The target is a DUF6922 domain-containing protein from Candidatus Altarchaeales: MKQRAKGNLPEDFRKYFWDCEFDELIMEKYPKFIAERILCFGNIKEIKWLLTKLNKDMFLKISTTSRRLDERTKNFWKIYFQNE

The starting antibody Fv, numbered sequentially along each chain, is: VH: QVQLTESGPGLVAPSQSLSITCTVSGFSVSSSQMHWVRQPPGKGLEWLVVINRDGNTYYNSALKSRLSISKDNSKSQVFLKMNSLQTDDTAMYYCARGATLKYWGQGTTLTVSS VL: DIELTQSPATLSVTPGDSVSLSCRASQSIVNSLHWYQQKSHESPRLLIKYDYIRESGIPSRFSGSGSGTDFTLSINSVETEDFGMYFCQQTQTELLTFGGGTKLEIK

The predicted pose of the binder on its target:
Amino acid sequence: MKQRAKGNLPEDFRKYFWDCEFDELIMEKYPKFIAERILCFGNIKEIKWLLTKLNKDMFLKISTTSRRLDERTKNFWKIYFQNE
Amino acid sequence: QVQLTESGPGLVAPSQSLSITCTVSGFSVSSSQMHWVRQPPGKGLEWLVVINRDGNTYYNSALKSRLSISKDNSKSQVFLKMNSLQTDDTAMYYCARGATLKYWGQGTTLTVSS
Amino acid sequence: DIELTQSPATLSVTPGDSVSLSCRASQSIVNSLHWYQQKSHESPRLLIKYDYIRESGIPSRFSGSGSGTDFTLSINSVETEDFGMYFCQQTQTELLTFGGGTKLEIK
């Protein structure tokens, strides 16, 4: 039996988590941290994946208020969700 | 369960070389990031070097020409070598494990003195 | 290399006070600023990782905040076991650096 801590992010996302134990990184345990890394460094593919895995209210809160995101990025998501 | 123990020569003359060993248990060296960090007496922490899971190494820019890191997976050991020692290399030397330096050894003191 | 500047160098307080320790970075840091405590004659102990995540087993009176180049470690109601050195450290690049430290001492 291997260790029970097993990561659940796609392997090609490893480059965004260079300073983490990626093989043990679980989306449900660190949703804000993972979302911030993807929103800061990822492309459209990664953000689409994030939208399929993260609660919509939590995504809205993080994408529009996180101090890790620049103001241009937060404004984009504020406008995006206003037009939903 | 995770344990790191440094061992080294204690006292070394200037211009000689240092070899310090970190012996570990409770994890696999081959699948870990391993670091060396030093602390001169009464001073702050200075990061020296890392060896990553993939074998890539990165060195403190100011000390790069004098440092090397290696590991022996079968012995569960990580090695620091430092050449051309001077008195200002006197410090506590720690090994540490993890991307965020979560696990630390107790350190081993190196004194460089004539 | 990313330089980390900690202030103040020394902070003298009475147990029960709430304090804030500053770490300023020479370049922007995103989710890669960490905080350590070091008591006399001990190895450093990880407190806060990735800007704001408290390490398992760390009391809730410790918190990390800030972003960009300005980061703060807060200790709400300092206890006697909290006196010692505090260091910030970054993993934004492969060349890790520590701040110079803040000594938290009893007034």

All structures and binding effects here come from predicted complexes and the scoring of their interfaces, not from measurement.

The first mutant is L:Y50H (L: and H: mark the antibody's light and heavy chains; target residues have no prefix). This CDR-L2 tyrosine lies against D19, C20 and F33 and hydrogen-bonds to the D19 backbone. The mutant is a better predicted binder and becomes the reference on which further changes are made. Histidine keeps contact with D19 and F33 but loses C20 and the hydrogen bond, while L:S32 gains bonds to D19 and R37. The smaller ring may let CDR-L1 settle closer.

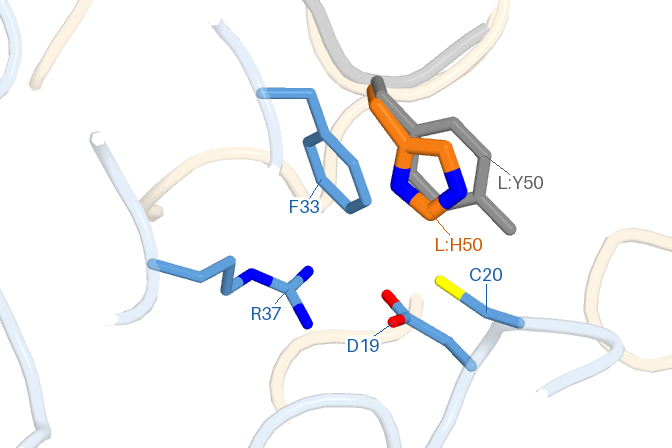
L:Y50H beside D19, C20, F33 and R37, with the old side chain gray, the new one orange and target residues blue. The close-ups each come from a single predicted structure, whose polar contacts are dashed; a bond that most other predictions lack is treated as absent in the text.

L:V30T/L:N31H/L:S32N alters a stretch of CDR-L1. The valine touches C40, F41 and R68, the asparagine meets F33 and bonds to E36 and R37, and the serine bonds to D19 and R37. By the score, the mutant is far inferior. It cannot be placed reliably on the target, so no contacts show which change is responsible.

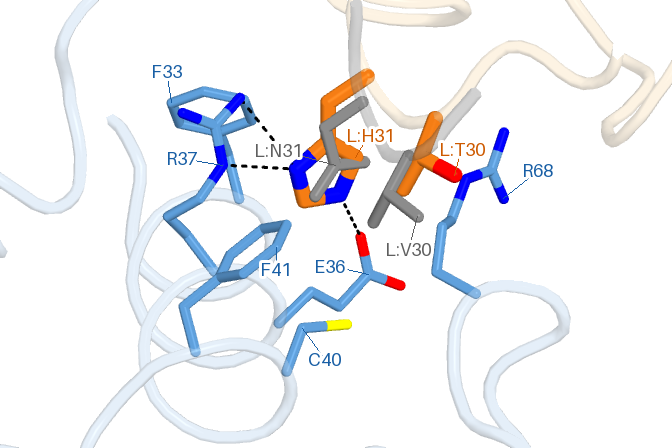
L:N31H and L:V30T with F33, E36, R37, C40, F41 and R68.

H:R53H replaces a CDR-H2 arginine that forms a salt bridge with D23 but also sits near the positive R14. Predicted binding is essentially unchanged, and the reference stays. Histidine makes no lasting contact, so losing an attraction and a repulsion together may roughly cancel out.

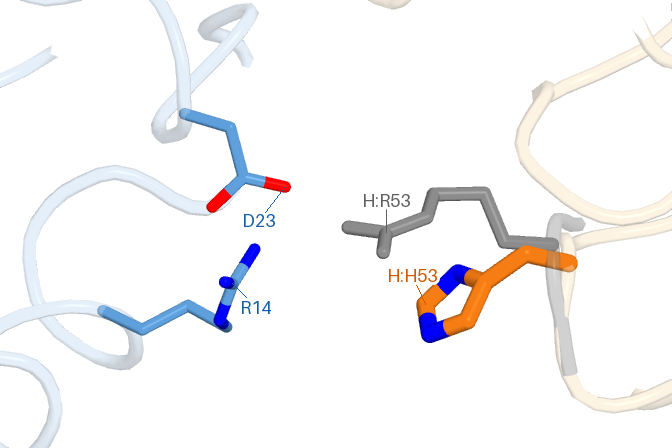
H:R53H with R14 and D23.

H:R53T/H:G98L/L:H34R changes the same arginine, a CDR-H3 glycine that grazes E21 and a CDR-L1 histidine that brushes D19. This is a poorer predicted binder. Threonine has no steady partner, leucine rests on E21 and the new arginine bonds to the D19 backbone. Meanwhile H:A99 loses C20 and its backbone bond to E21, and L:V30 loses F41, suggesting that the added bulk displaces existing contacts.

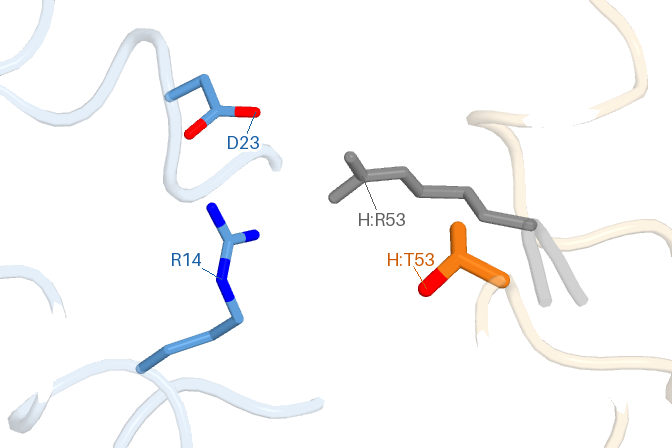
H:R53T with R14 and D23.

In H:G98I/H:A99W/L:D51R, that glycine changes along with the adjacent alanine, which contacts D19, C20 and E21, and the CDR-L2 aspartate that pairs with R68. The combination is predicted to destabilize the complex severely, and no dependable binding mode emerges. Crowding in CDR-H3 and repulsion from R68 are both plausible causes.

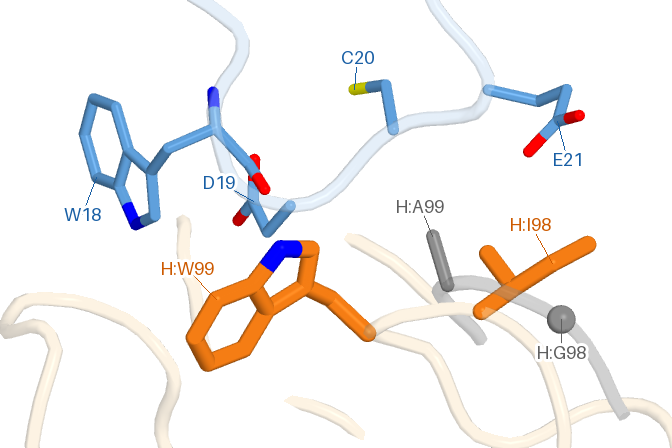
H:A99W and H:G98I with W18, D19, C20 and E21.

L:N31R/L:K49Y/L:H50M replaces the asparagine bonded to E36 and R37, a framework lysine just reaching Y30, and the histidine against D19 and F33. The result is a much poorer predicted binder. Its position on the target is uncertain, leaving the cause open, though arginine may be too long and too positive beside R37.

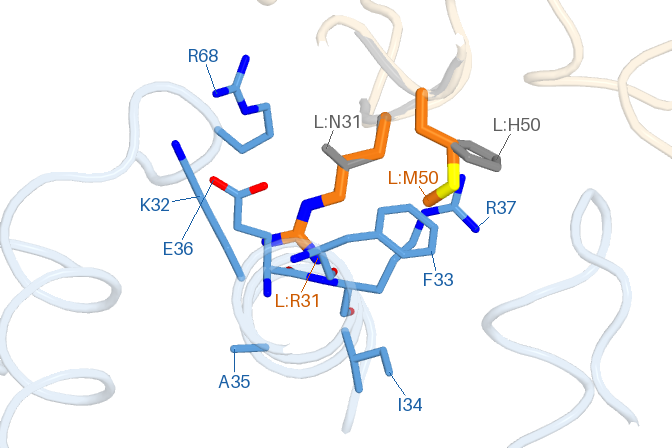
L:N31R and L:H50M, laid onto the reference pose, with K32, F33, E36, R37 and R68.

H:A99K/L:N31D/L:Y52H revisits the alanine beside D19 and the asparagine bonded to E36. It also changes a CDR-L2 tyrosine that lies against K32, E36 and R68 and bonds to E36 and the F33 backbone. The score puts this mutant far below the reference. Lysine adds a bond to the W18 backbone and aspartate pairs with R37, but histidine only skims F33 and R68. The new polar contacts apparently cannot make up for losing the tyrosine's packing and the bonds to E36.

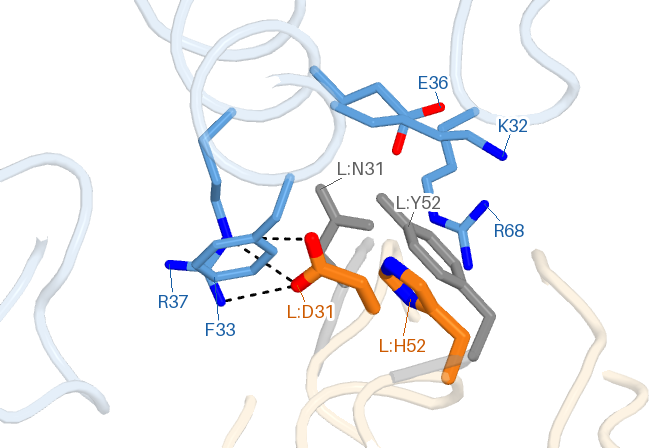
L:N31D and L:Y52H with K32, F33, E36, R37 and R68.

H:G98A/L:V30I/L:T91S involves the glycine near E21, the valine on C40, F41 and R68, and a CDR-L3 threonine bonded to W18 and D19. Together these changes are predicted to stabilize the complex, and all enter the reference. Isoleucine and serine keep their predecessors' partners. Alanine now rests against E21 and H:R97 gains a salt bridge to it, although H:A99 lets go of C20 and E21. That bridge and fuller hydrophobic packing at F41 could both contribute.

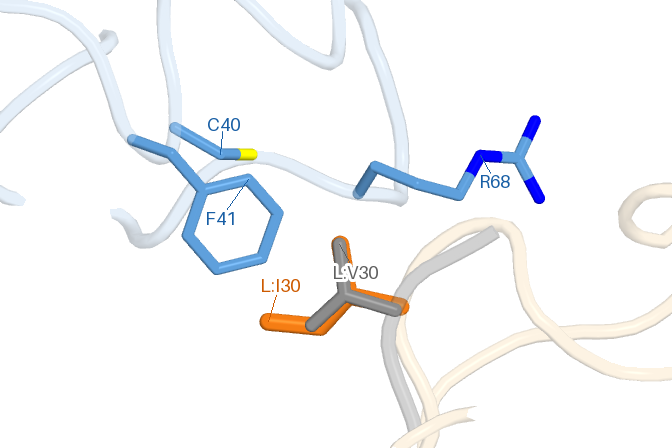
L:V30I with C40, F41 and R68.

H:R97G/L:D51G/L:S91T replaces the charged partners of E21 and R68 and restores threonine beside W18 and D19. The mutant is inferior by the score. Both salt bridges vanish and L:N31 loses its bond to E36, while threonine bonds as serine does and H:A99 regains C20 and E21. The missing charge pairs are the likeliest explanation.

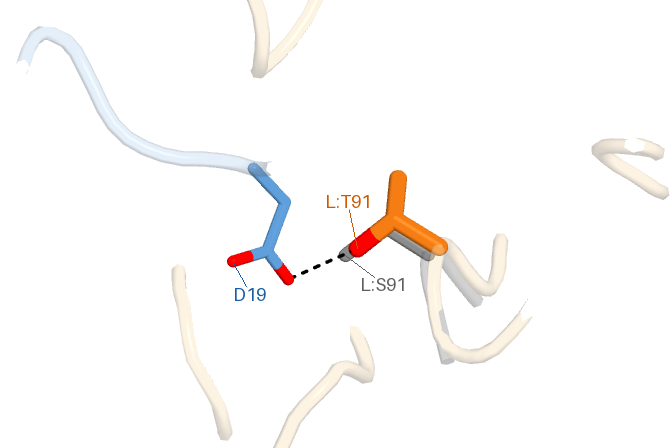
L:S91T with D19.

L:Y52R changes only the tyrosine that lies against K32 and R68 and bonds to F33 and E36. It is predicted to destabilize the complex greatly. Arginine forms a salt bridge with E36, but brings its charge close to K32 and R68. This site seems to suit a neutral ring that can lie along basic side chains while offering E36 a hydroxyl.

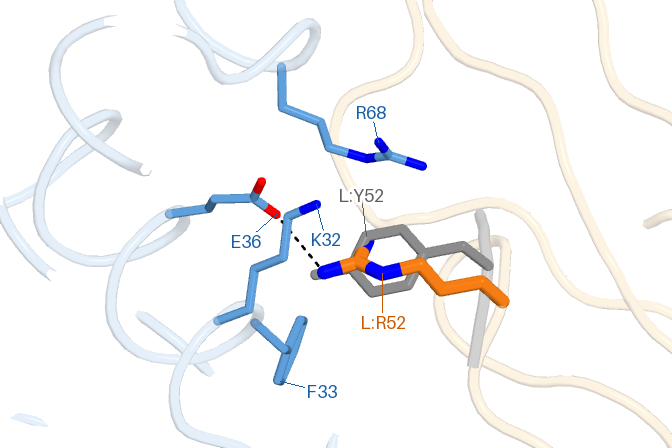
L:Y52R with K32, F33, E36 and R68.

H:A99K, now on its own, replaces the CDR-H3 alanine resting on D19. It yields a poorer predicted binder. Lysine touches the same residue without forming a salt bridge, so the contacts do not explain the loss; perhaps a long side chain is awkward to accommodate here.

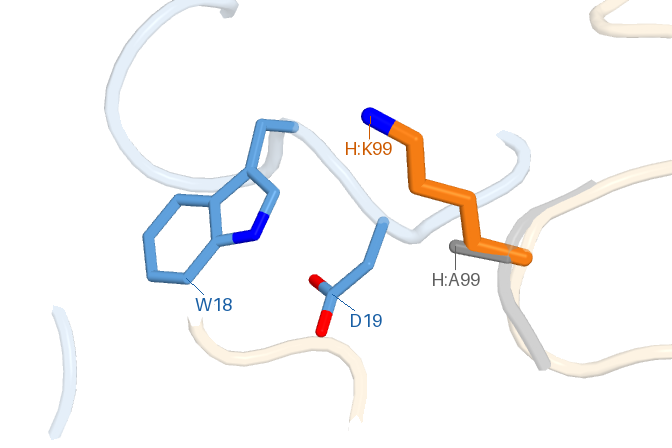
H:A99K with W18 and D19.

H:R53S/H:R97Q/L:Y52F exchanges the arginine beside R14, the arginine paired with E21 and the tyrosine bonded to F33 and E36. It proves far inferior by the score, with no trustworthy placement on the target. Glutamine lacks the charge and phenylalanine the hydroxyl that the reference uses, and either could matter.

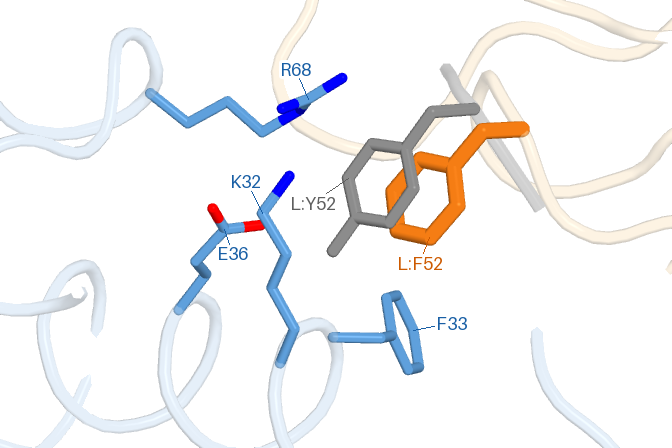
L:Y52F with K32, F33, E36 and R68.

L:I30V/L:N31L/L:H50Y returns the residues against F41 and F33 to their starting identities and puts leucine in place of the asparagine bonded to E36. Predicted binding is much poorer. Valine keeps the same partners and tyrosine recovers its bond to the D19 backbone, but leucine touches E36 without bonding, and L:S32 loses its bond to R37. A nonpolar side chain among charges may compound the cost of undoing L:Y50H.

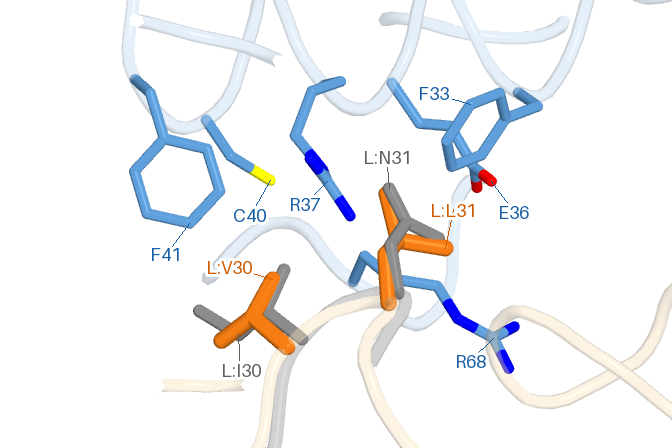
L:N31L and L:I30V with F33, E36, R37, C40, F41 and R68.

H:R53N/H:A99V/L:S32P alters the arginine against R14, the alanine on D19 and the serine bonded to R37. A large destabilization is predicted, and the antibody's placement is unresolved. Proline cannot supply serine's hydroxyl and may distort CDR-L1, though its effect is not isolated.

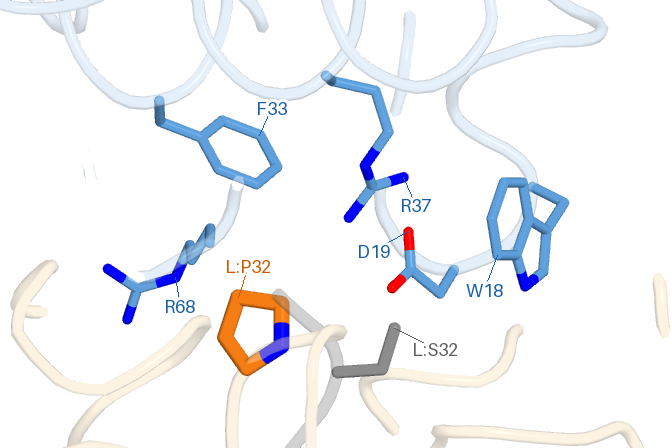
L:S32P with W18, D19, F33, R37 and R68.

H:G26D/H:A99G/L:N31S changes a CDR-H1 glycine with no regular target contact, the alanine on D19, and the asparagine among F33, E36, R37 and R68. The mutant is superior by the score and becomes the reference. Aspartate only grazes R4, and the new glycine lightly touches D19, C20 and E21. Serine keeps F33 and R37 but gives up E36 and R68. Elsewhere H:S32 gains a bond to E21, and H:T100 bonds to D19 backbone to backbone. Smaller side chains may allow the heavy chain closer to this acidic loop, but no single change can take the credit.

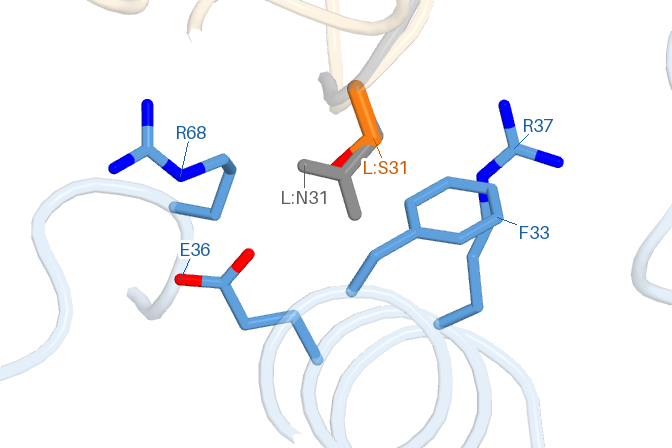
L:N31S with F33, E36, R37 and R68.

H:F27L/L:I30L/L:D51S replaces a CDR-H1 phenylalanine against R4, the isoleucine on C40, F41 and R68, and the aspartate paired with R68. This is a far poorer predicted binder. H:L27 loses R4, L:L30 and L:S51 scarcely reach F41 and R68 respectively, and the bonds from H:S32 to E21 and L:S31 to R37 disappear. Weakening several anchors at once probably loosens both chains.

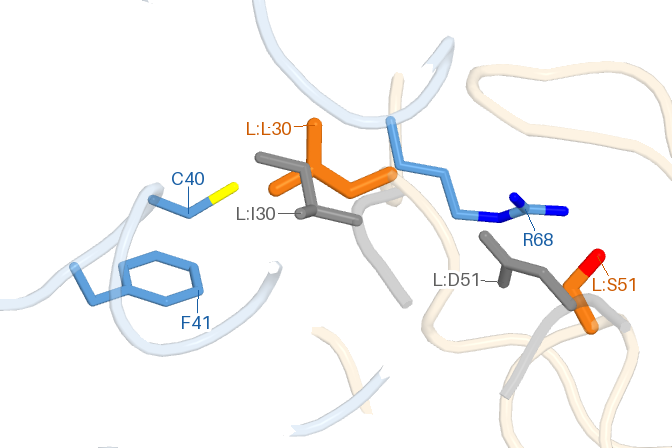
L:I30L and L:D51S with C40, F41 and R68.

The best design overall is therefore H:G26D/H:G98A/H:A99G/L:V30I/L:N31S/L:Y50H/L:T91S, a far better predicted binder than the start, with a confidently modelled interface.

Its sequence is: VH: QVQLTESGPGLVAPSQSLSITCTVSDFSVSSSQMHWVRQPPGKGLEWLVVINRDGNTYYNSALKSRLSISKDNSKSQVFLKMNSLQTDDTAMYYCARAGTLKYWGQGTTLTVSS VL: DIELTQSPATLSVTPGDSVSLSCRASQSIISSLHWYQQKSHESPRLLIKHDYIRESGIPSRFSGSGSGTDFTLSINSVETEDFGMYFCQQSQTELLTFGGGTKLEIK

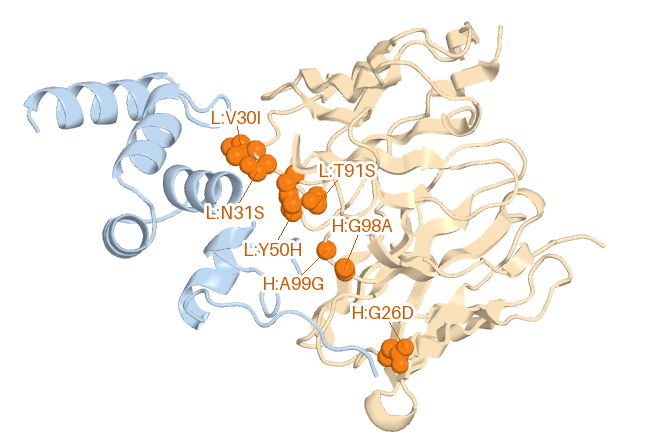
The whole final complex, with the target pale blue, the binder pale orange and side chains that differ from the start as orange spheres.

Along the target's helical face from K32 to F41, and at nearby R68, the predictions favor light-chain residues that combine packing with polar bonds. The clearest preferences, from single changes, are tyrosine over arginine at L:52 and histidine over tyrosine at L:50. Combined changes point less directly to a branched hydrophobe such as isoleucine at L:30 for C40 and F41, small polar residues at L:31 and L:32 for R37, and aspartate at L:51 for R68.

At the loop from W18 to E21, they favor arginine at H:97 to pair with E21, small residues at H:98 and H:99, and a hydroxyl at L:91 for D19, supported by hydrogen bonds from H:S32 and the H:T100 backbone. H:R53 appears replaceable, at least by histidine. The predictions argue against bulk at H:98, H:99 or L:31, added positive charge near K32, R37 and R68, and giving up the salt bridges to E21 and R68.